# Redesigning a minibinder for a TOBE domain-containing protein

The target is a TOBE domain-containing protein from a Betaproteobacteria bacterium.

Target sequence: MSNRIAVMNAGRIEQIGRPAEIYERPATRFVAEFIGRMNFFTRDEKIVAIRPERARLATERPEIGFAVRGAVRHVLYLGATLEYHLTLDSGERALVEAQNDGNAPPFAAGSIVWFTAPAESCFGM

Starting binder: MLYIITGKRGEKVGDLIMDAEDSEEALKFVIDIQRKYGRVLSIIRESPDEIRVNVLVPGDPEPYERIFIIRKIEQ

The predicted pose of the binder on its target:
């Protein structure tokens, strides 16, 4: 049985639903940030939300999907994973989580990169 | 049985209410979510009905701690 949960902010219900629903489709920024971490971008006067683990870095703009340009501000080495902290051309900050498998070249601080994600990983708010 | 999970990061506080068989099920929910974004620093079982979880989250500009307090809601 899927247990329903309620996420509350200052005594008000922000969202009710199953755990997977709350995580995958948070109704508000508060819910998204309470459950985990999320990148938020303003694009074409809309808010686009993308989980750090669903994003990728590239040296060139991809032809398809969400893409914004920025620079790596710093990199955290967490063992099997890396966490890239970016400042985008817009001034917005972003996070990308990647595997550290020894075969993928790391991007260093100062690298110019594209923050990318497939369309199915983009969530509108 | 109902459990309240209070999450804290500085002054930002939120609550999550869930129906669970026991506090360990509520704990599993917290751990399953938080391990995606951080490292569990401690799990302290204050009683069968109260658990405190500290998680270190890589942050910007620096790492920060989140605290989750799981309590049974008494009738």
């Amino acid at each position: 049985m899927s247990n329903r949960i309620a996420v509350m902010n200052a005594g008000r219900i922000e969202q009710i639903g199953r755990p997977a629903e709350i995580y995958e489709r948070p109704a508000t920024r508060f819910v998204a940030e309470f459950i985990g971490r999320m990148n938020f971008f303003t694009r074409d006067e809309k808010i686009v939300a993308i989980r750090p683990e669903r994003a990728r870095l590239a040296t060139e703009r991809p032809e398809i999907g969400f893409a914004v340009r920025g620079a790596v501000r710093h990199v955290l080495y967490l063992g099997a994973t890396l966490e890239y902290h970016l400042t985008l051309d817009s001034g917005e900050r972003a996070l990308v989580e990647a595997q550290n498998d020894g075969n993928a070249p790391p991007f260093a601080a100062g690298s110019i990169v594209w923050f990318t994600a497939p369309a199915e990983s983009c969530f509108g708010m | 049985m109902l459990y309240i999970i209070t999450g804290k990061r500085g002054e930002k506080v939120g609550d999550l209410i869930m129906d669970a068989e026991d506090s360990e099920e509520a704990l599993k929910f917290v751990i399953d979510i938080q391990r995606k974004y951080g490292r569990v620093l401690s799990i302290i079982r204050e009683s069968p009905d109260e658990i405190r979880v500290n998680v270190l989250v890589p942050g910007d500009p620096e790492p920060y701690e989140r605290i989750f307090i799981i309590r049974k809601i008494e009738q």

None of these binders has been made or tested, so every structure and binding effect here is a prediction.

## Leucine 16 to aspartate

The binder's Leu16, on its second strand, rests against target Ile5, Val7 and Phe34. With aspartate there, the mutant comes out far behind the starting design in the prediction. No reliable complex emerges, probably because burying a charge among these greasy side chains is costly.

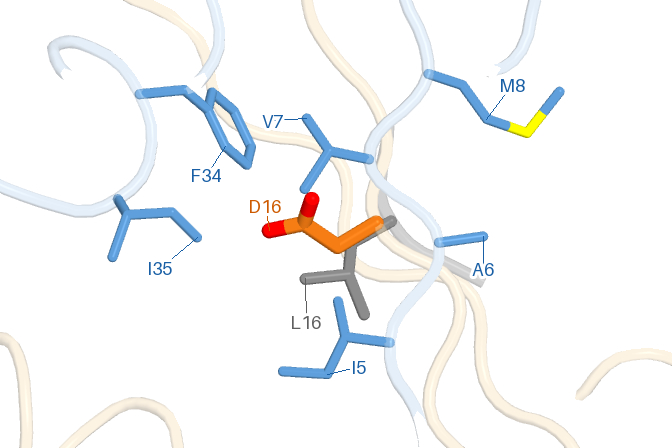
Leucine 16 to aspartate near target Ile5, Val7 and Phe34, with the old side chain gray, the new one orange and target residues blue. The close-ups each come from a single predicted structure, whose polar contacts are dashed; a bond that most other predictions lack is treated as absent in the text.

## Lysine 12 to alanine, leucine 16 to valine, proline 58 to tyrosine, arginine 66 to isoleucine

Besides Leu16, this mutant replaces the binder's Lys12, which forms a salt bridge with target Glu33, and Pro58 and Arg66, which hydrogen-bond to target Arg37 and the target Phe34 backbone, respectively. The set is expected to reduce affinity sharply. The binder finds no convincing position, and no single change can be blamed.

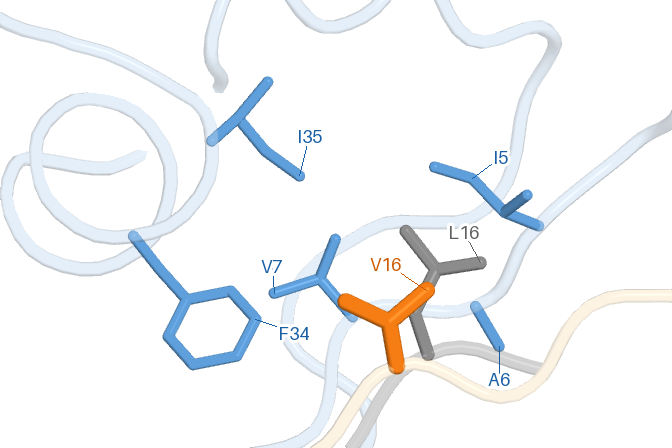
Leucine 16 to valine, beside target Ile5, Val7 and Phe34.

## Leucine 16 to isoleucine

This change moves a branch on the binder side chain lying against target Ile5, Val7 and Phe34. It is expected to enhance affinity, and the mutant becomes the current lead. Ile16 keeps Ile5 and Phe34 but loses Val7, so extra contact is not the explanation. Isoleucine may help by favoring a strand conformation while preserving leucine's hydrophobic bulk.

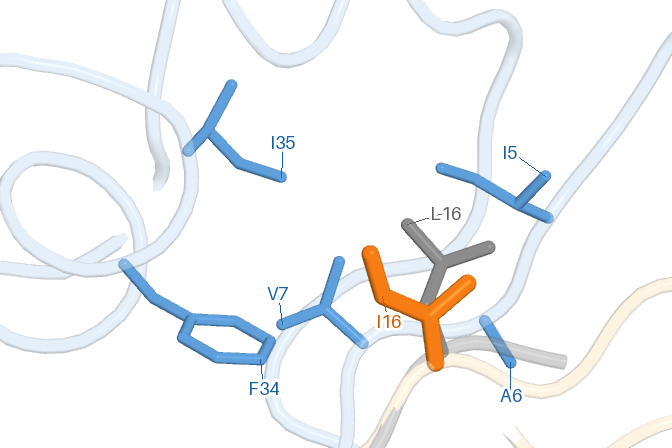
Leucine 16 to isoleucine, with target Ile5, Val7 and Phe34.

## Aspartate 15 to isoleucine, tyrosine 37 to phenylalanine, serine 42 to methionine, arginine 66 to valine

In the binder, Asp15 pairs backbone to backbone with target Met8, Tyr37 lies against target Gly36 and Arg37, and Arg66 bonds to the target Phe34 backbone. Ser42 has no lasting contact. The prediction puts this mutant far behind the current lead, without a trustworthy pose. Three interface positions change together, leaving the cause open.

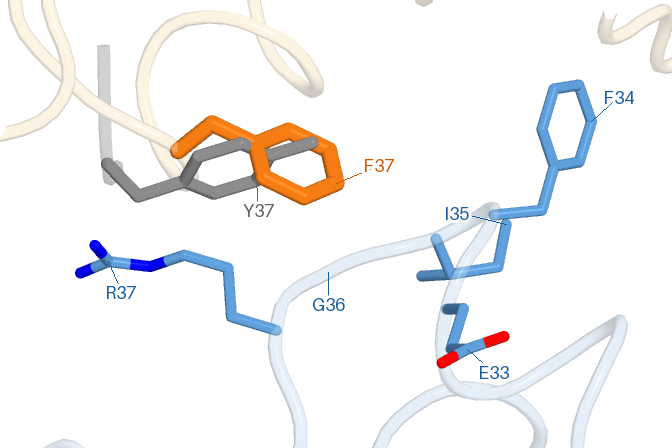
Tyrosine 37 to phenylalanine, overlaid on the earlier pose near target Gly36 and Arg37.

## Isoleucine 67 to threonine

Ile67, on the binder's fifth strand, has no steady partner on the target. Predicted affinity stays about the same, and the current lead stands. Threonine makes no lasting contact either, and its similar branching probably suits the strand.

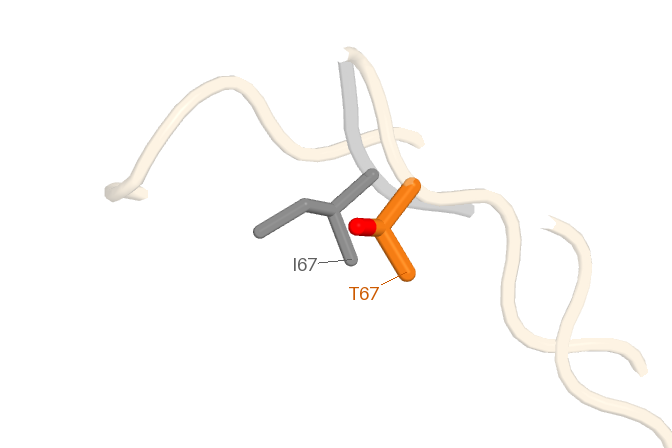
Isoleucine 67 to threonine, with no target residue close enough to show.

## Glutamate 65 to leucine

The binder's Glu65 shares that strand and also lacks a steady target contact. The mutant comes out level in the prediction and is set aside. Leu65 stays off the interface, and a new backbone hydrogen bond from binder Asp19 to target Asn3 brings no evident benefit.

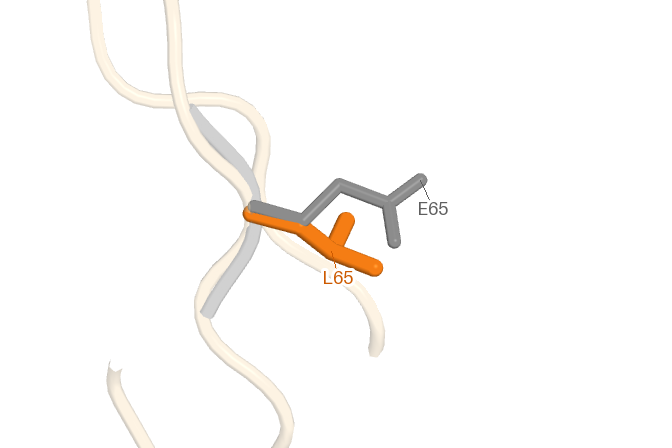
Glutamate 65 to leucine, with no target residue in range.

## Leucine 2 to glutamate, glycine 7 to serine, methionine 18 to lysine, glycine 59 to aspartate

The binder's Met18 leans on target Ile5, while Gly7 and Gly59 only graze target Phe34 and His85, respectively. Leu2 has no regular partner. Together the changes leave predicted affinity essentially unchanged, and none is kept.

Binder Lys18 still reaches target Ile5, plausibly through its hydrocarbon stem, and hydrogen-bonds to target Asn3. Binder Ser7 settles against target Phe34, and binder Asp60 bonds to target His74. These polar additions may only repay the cost of displacing water.

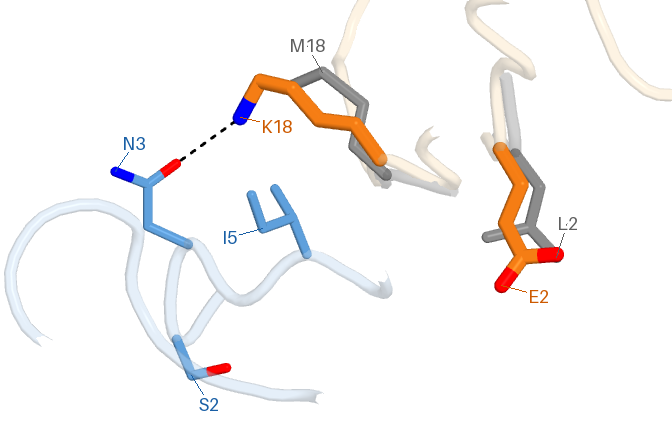
Methionine 18 to lysine and leucine 2 to glutamate, near target Ser2, Asn3 and Ile5.

## Serine 23 to alanine, phenylalanine 29 to leucine, isoleucine 33 to tyrosine, lysine 72 to arginine

On the binder's helix, Phe29 covers target Ile5 and Pro19, and Ile33 just brushes target Ile35. Binder Ser23 and Lys72 make no steady contact. This mutant comes out ahead in the prediction and takes over as the current lead.

Leu29 retains both partners. Tyr33 spreads across target Ile5, Pro19, Tyr23 and Ile35 and hydrogen-bonds to the Pro19 backbone. Binder Lys36 also meets target Tyr23, and binder Val57 meets target Arg37. A ring with a polar tip plausibly suits this largely hydrophobic patch, though no mutant isolates its contribution.

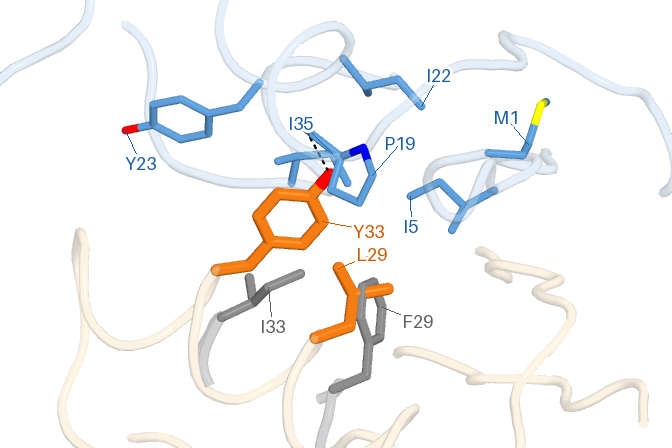
Isoleucine 33 to tyrosine and phenylalanine 29 to leucine, among target Ile5, Pro19, Tyr23 and Ile35.

## Tyrosine 37 to methionine

The binder's Tyr37 now lies along target Ile35, Gly36 and Arg37. Methionine is expected to reduce affinity greatly, so the current lead stays. The modelled complex becomes unreliable, suggesting that a flexible chain cannot replace tyrosine's flat ring and hydroxyl against this loop.

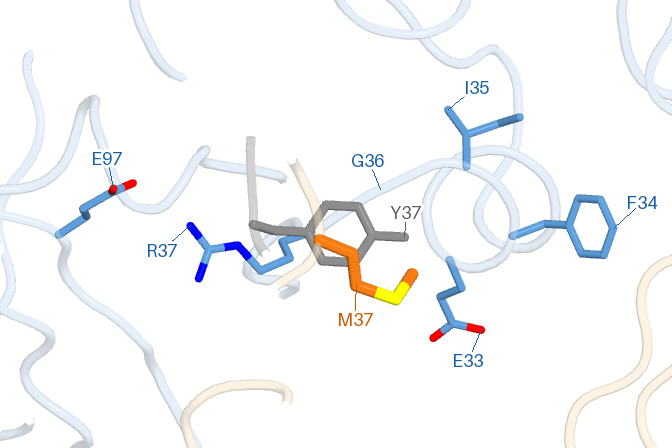
Tyrosine 37 to methionine, alongside target Ile35, Gly36 and Arg37.

## Isoleucine 16 to arginine, aspartate 19 to serine, leucine 29 to valine, aspartate 60 to tyrosine

The binder's Ile16 and Leu29 share target Ile5, and its Asp60 forms salt bridges with target Arg73 and Arg93. Binder Asp19 skims target Asn3 and Arg4. In the prediction, the mutant falls far behind and has no dependable pose. A charge at position 16 may again be the trouble, but losing the salt bridges could matter too.

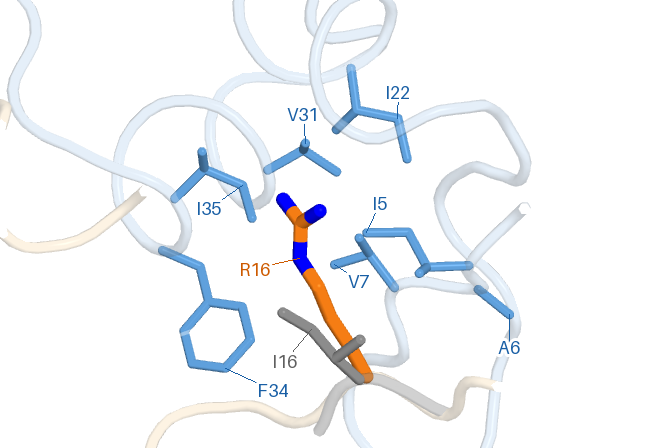
Isoleucine 16 to arginine, overlaid on the earlier pose near target Ile5, Val7 and Phe34.

## Glycine 14 to phenylalanine, aspartate 15 to isoleucine, arginine 39 to tyrosine

Binder Gly14 lightly touches target Met8, Phe30 and Phe34, Asp15 pairs with and rests on Met8, and binder Arg39 has no steady partner. A large reduction in affinity is expected, and the mutant is dropped.

Phe14 does reach target Phe30 and Phe34, Ile15 keeps the backbone pairing, and Tyr39 bonds to the target Leu78 backbone. However, binder residues 15 and 17 stop packing against target Met8, Val13 leaves target Phe34, and Lys36 leaves target Tyr23. The new side chains may disturb the existing fit.

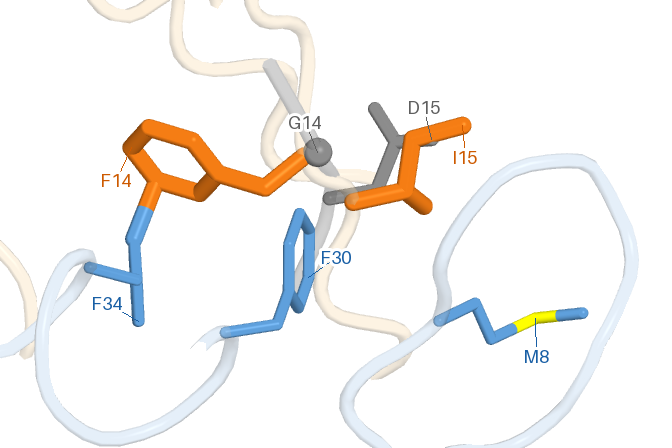
Aspartate 15 to isoleucine and glycine 14 to phenylalanine, by target Met8, Phe30 and Phe34.

## Valine 13 to alanine, aspartate 15 to asparagine, tyrosine 33 to arginine

The binder's Val13 sits on target Phe30 and Phe34, Asp15 on target Met8, and Tyr33 on the patch around target Pro19. This combination comes out far behind the current lead in the prediction. No credible complex forms, perhaps because two hydrophobic contacts are weakened at once, though the change at 15 could also contribute.

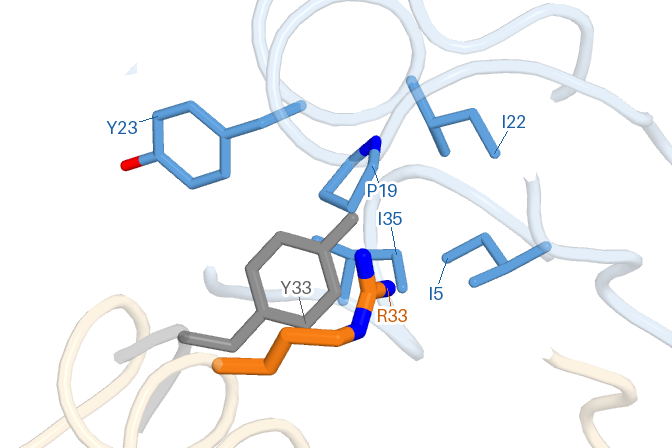
Tyrosine 33 to arginine, overlaid on the earlier pose among target Ile5, Pro19, Tyr23 and Ile35.

## Aspartate 15 to valine

Here the binder's Asp15, partner of target Met8, changes alone. Valine is expected to reduce affinity steeply, and the current lead holds. The pose becomes uncertain, which the contacts do not readily explain: valine usually suits strands and could make the same backbone bond. The aspartate side chain itself seems to matter.

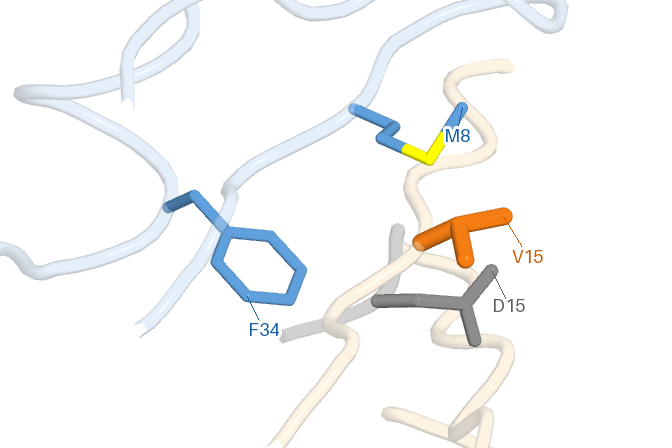
Aspartate 15 to valine, next to target Met8 and Phe34.

## Aspartate 15 to isoleucine, isoleucine 17 to methionine, tyrosine 37 to glutamine, aspartate 60 to glutamine

Binder Asp15 and Ile17 pair with the backbones of target Met8 and Ala6. Binder Tyr37 lines the target's Gly36 loop, and Asp60 engages target Arg73 and Arg93. The mutant lands far behind in the prediction, with no reliable placement. That fits the sensitivity of positions 15 and 37, although the individual effects cannot be separated.

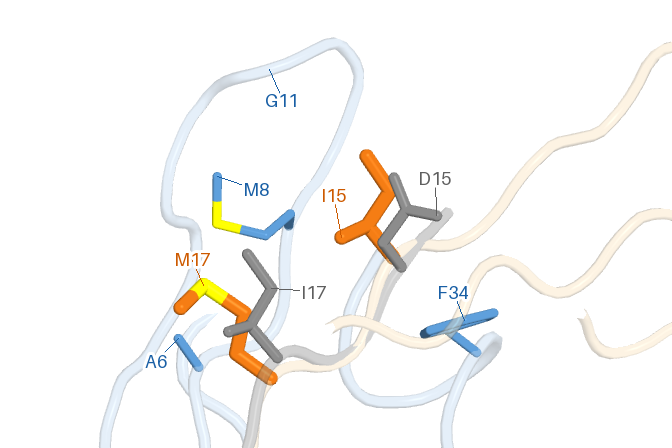
Isoleucine 17 to methionine and aspartate 15 to isoleucine, overlaid on the earlier pose near target Ala6 and Met8.

## Valine 13 to leucine

The binder's Val13 contacts target Phe30 and Phe34. Leucine makes little difference to predicted affinity and is not adopted. It touches only Phe34, while binder Val57 loses target Arg37, so the extra bulk apparently buys no better fit.

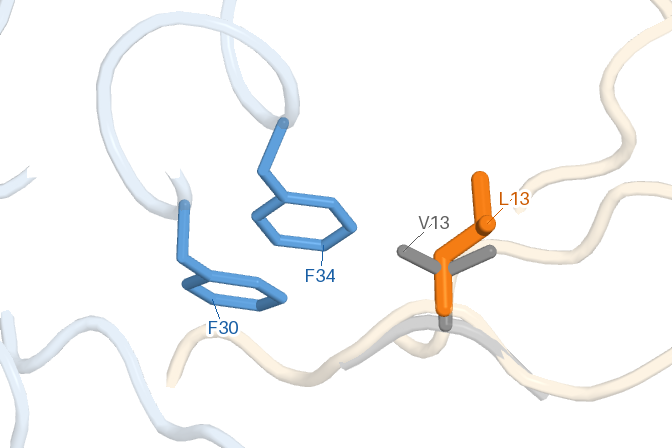
Valine 13 to leucine, beside target Phe30 and Phe34.

## Lysine 12 to phenylalanine, glutamine 34 to threonine, glutamate 65 to leucine

In the current lead, binder Lys12 no longer holds its original salt bridge, Gln34 only grazes target Ile35, and Glu65 has no steady contact. These changes are expected to enhance affinity, and all three are kept.

Phe12 nestles against target Phe30, Glu33 and Phe34, while Thr34 and Leu65 stay off the interface. Binder Val13, Ile17 and Val57 each give up a packing contact. Aromatic packing by Phe12 is the likeliest source of the gain, since Leu65 alone was neutral earlier, but it is not tried separately.

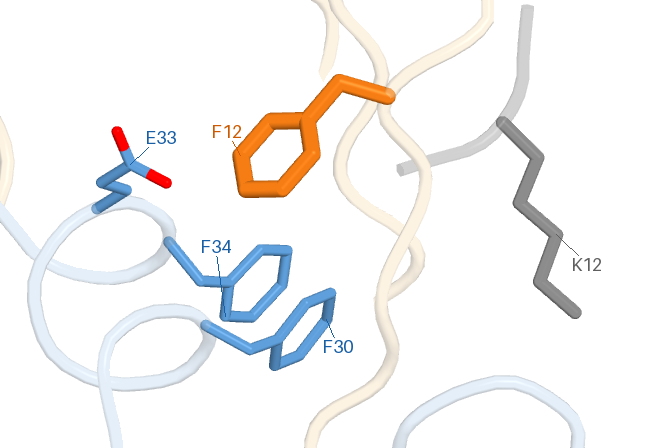
Lysine 12 to phenylalanine by target Phe30, Glu33 and Phe34, with the old binder overlaid on the new pose.

## The resulting design

That mutant is the best overall, with a confidently modelled interface, and it comes out far ahead of the starting design in the prediction.

Final binder: MLYIITGKRGEFVGDIIMDAEDAEEALKLVIDYTRKYGRVLSIIRESPDEIRVNVLVPGDPEPYLRIFIIRRIEQ

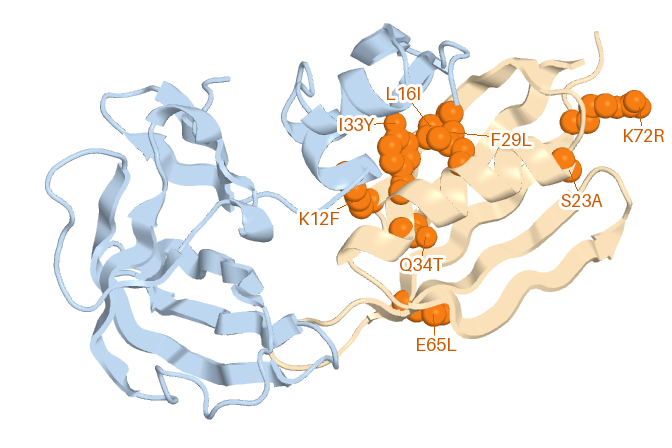
The final complex, with the target pale blue, the binder pale orange and side chains that differ from the start as orange spheres.

## What this target wants

The predictions favor a binder strand that pairs with target Ala6 and Met8 through positions 17 and 15, with aspartate retained at 15. Hydrophobic side chains flank this pairing: isoleucine at 16 against target Ile5 and Phe34 and, probably, phenylalanine at 12 against target Phe30 and Phe34.

On the binder's helix, they favor leucine at 29 together with tyrosine at 33 around target Pro19, and tyrosine at 37 along target Gly36 and Arg37. Binder Asp60, facing target Arg73 and Arg93, and Arg66, bonded to the target Phe34 backbone, look worth keeping, though neither is changed alone.

The predictions argue against a charge at binder position 16 and against replacing Asp15 or Tyr37. Single changes at 65 and 67, off the interface, offer little, and added contacts are no guarantee of better predicted affinity.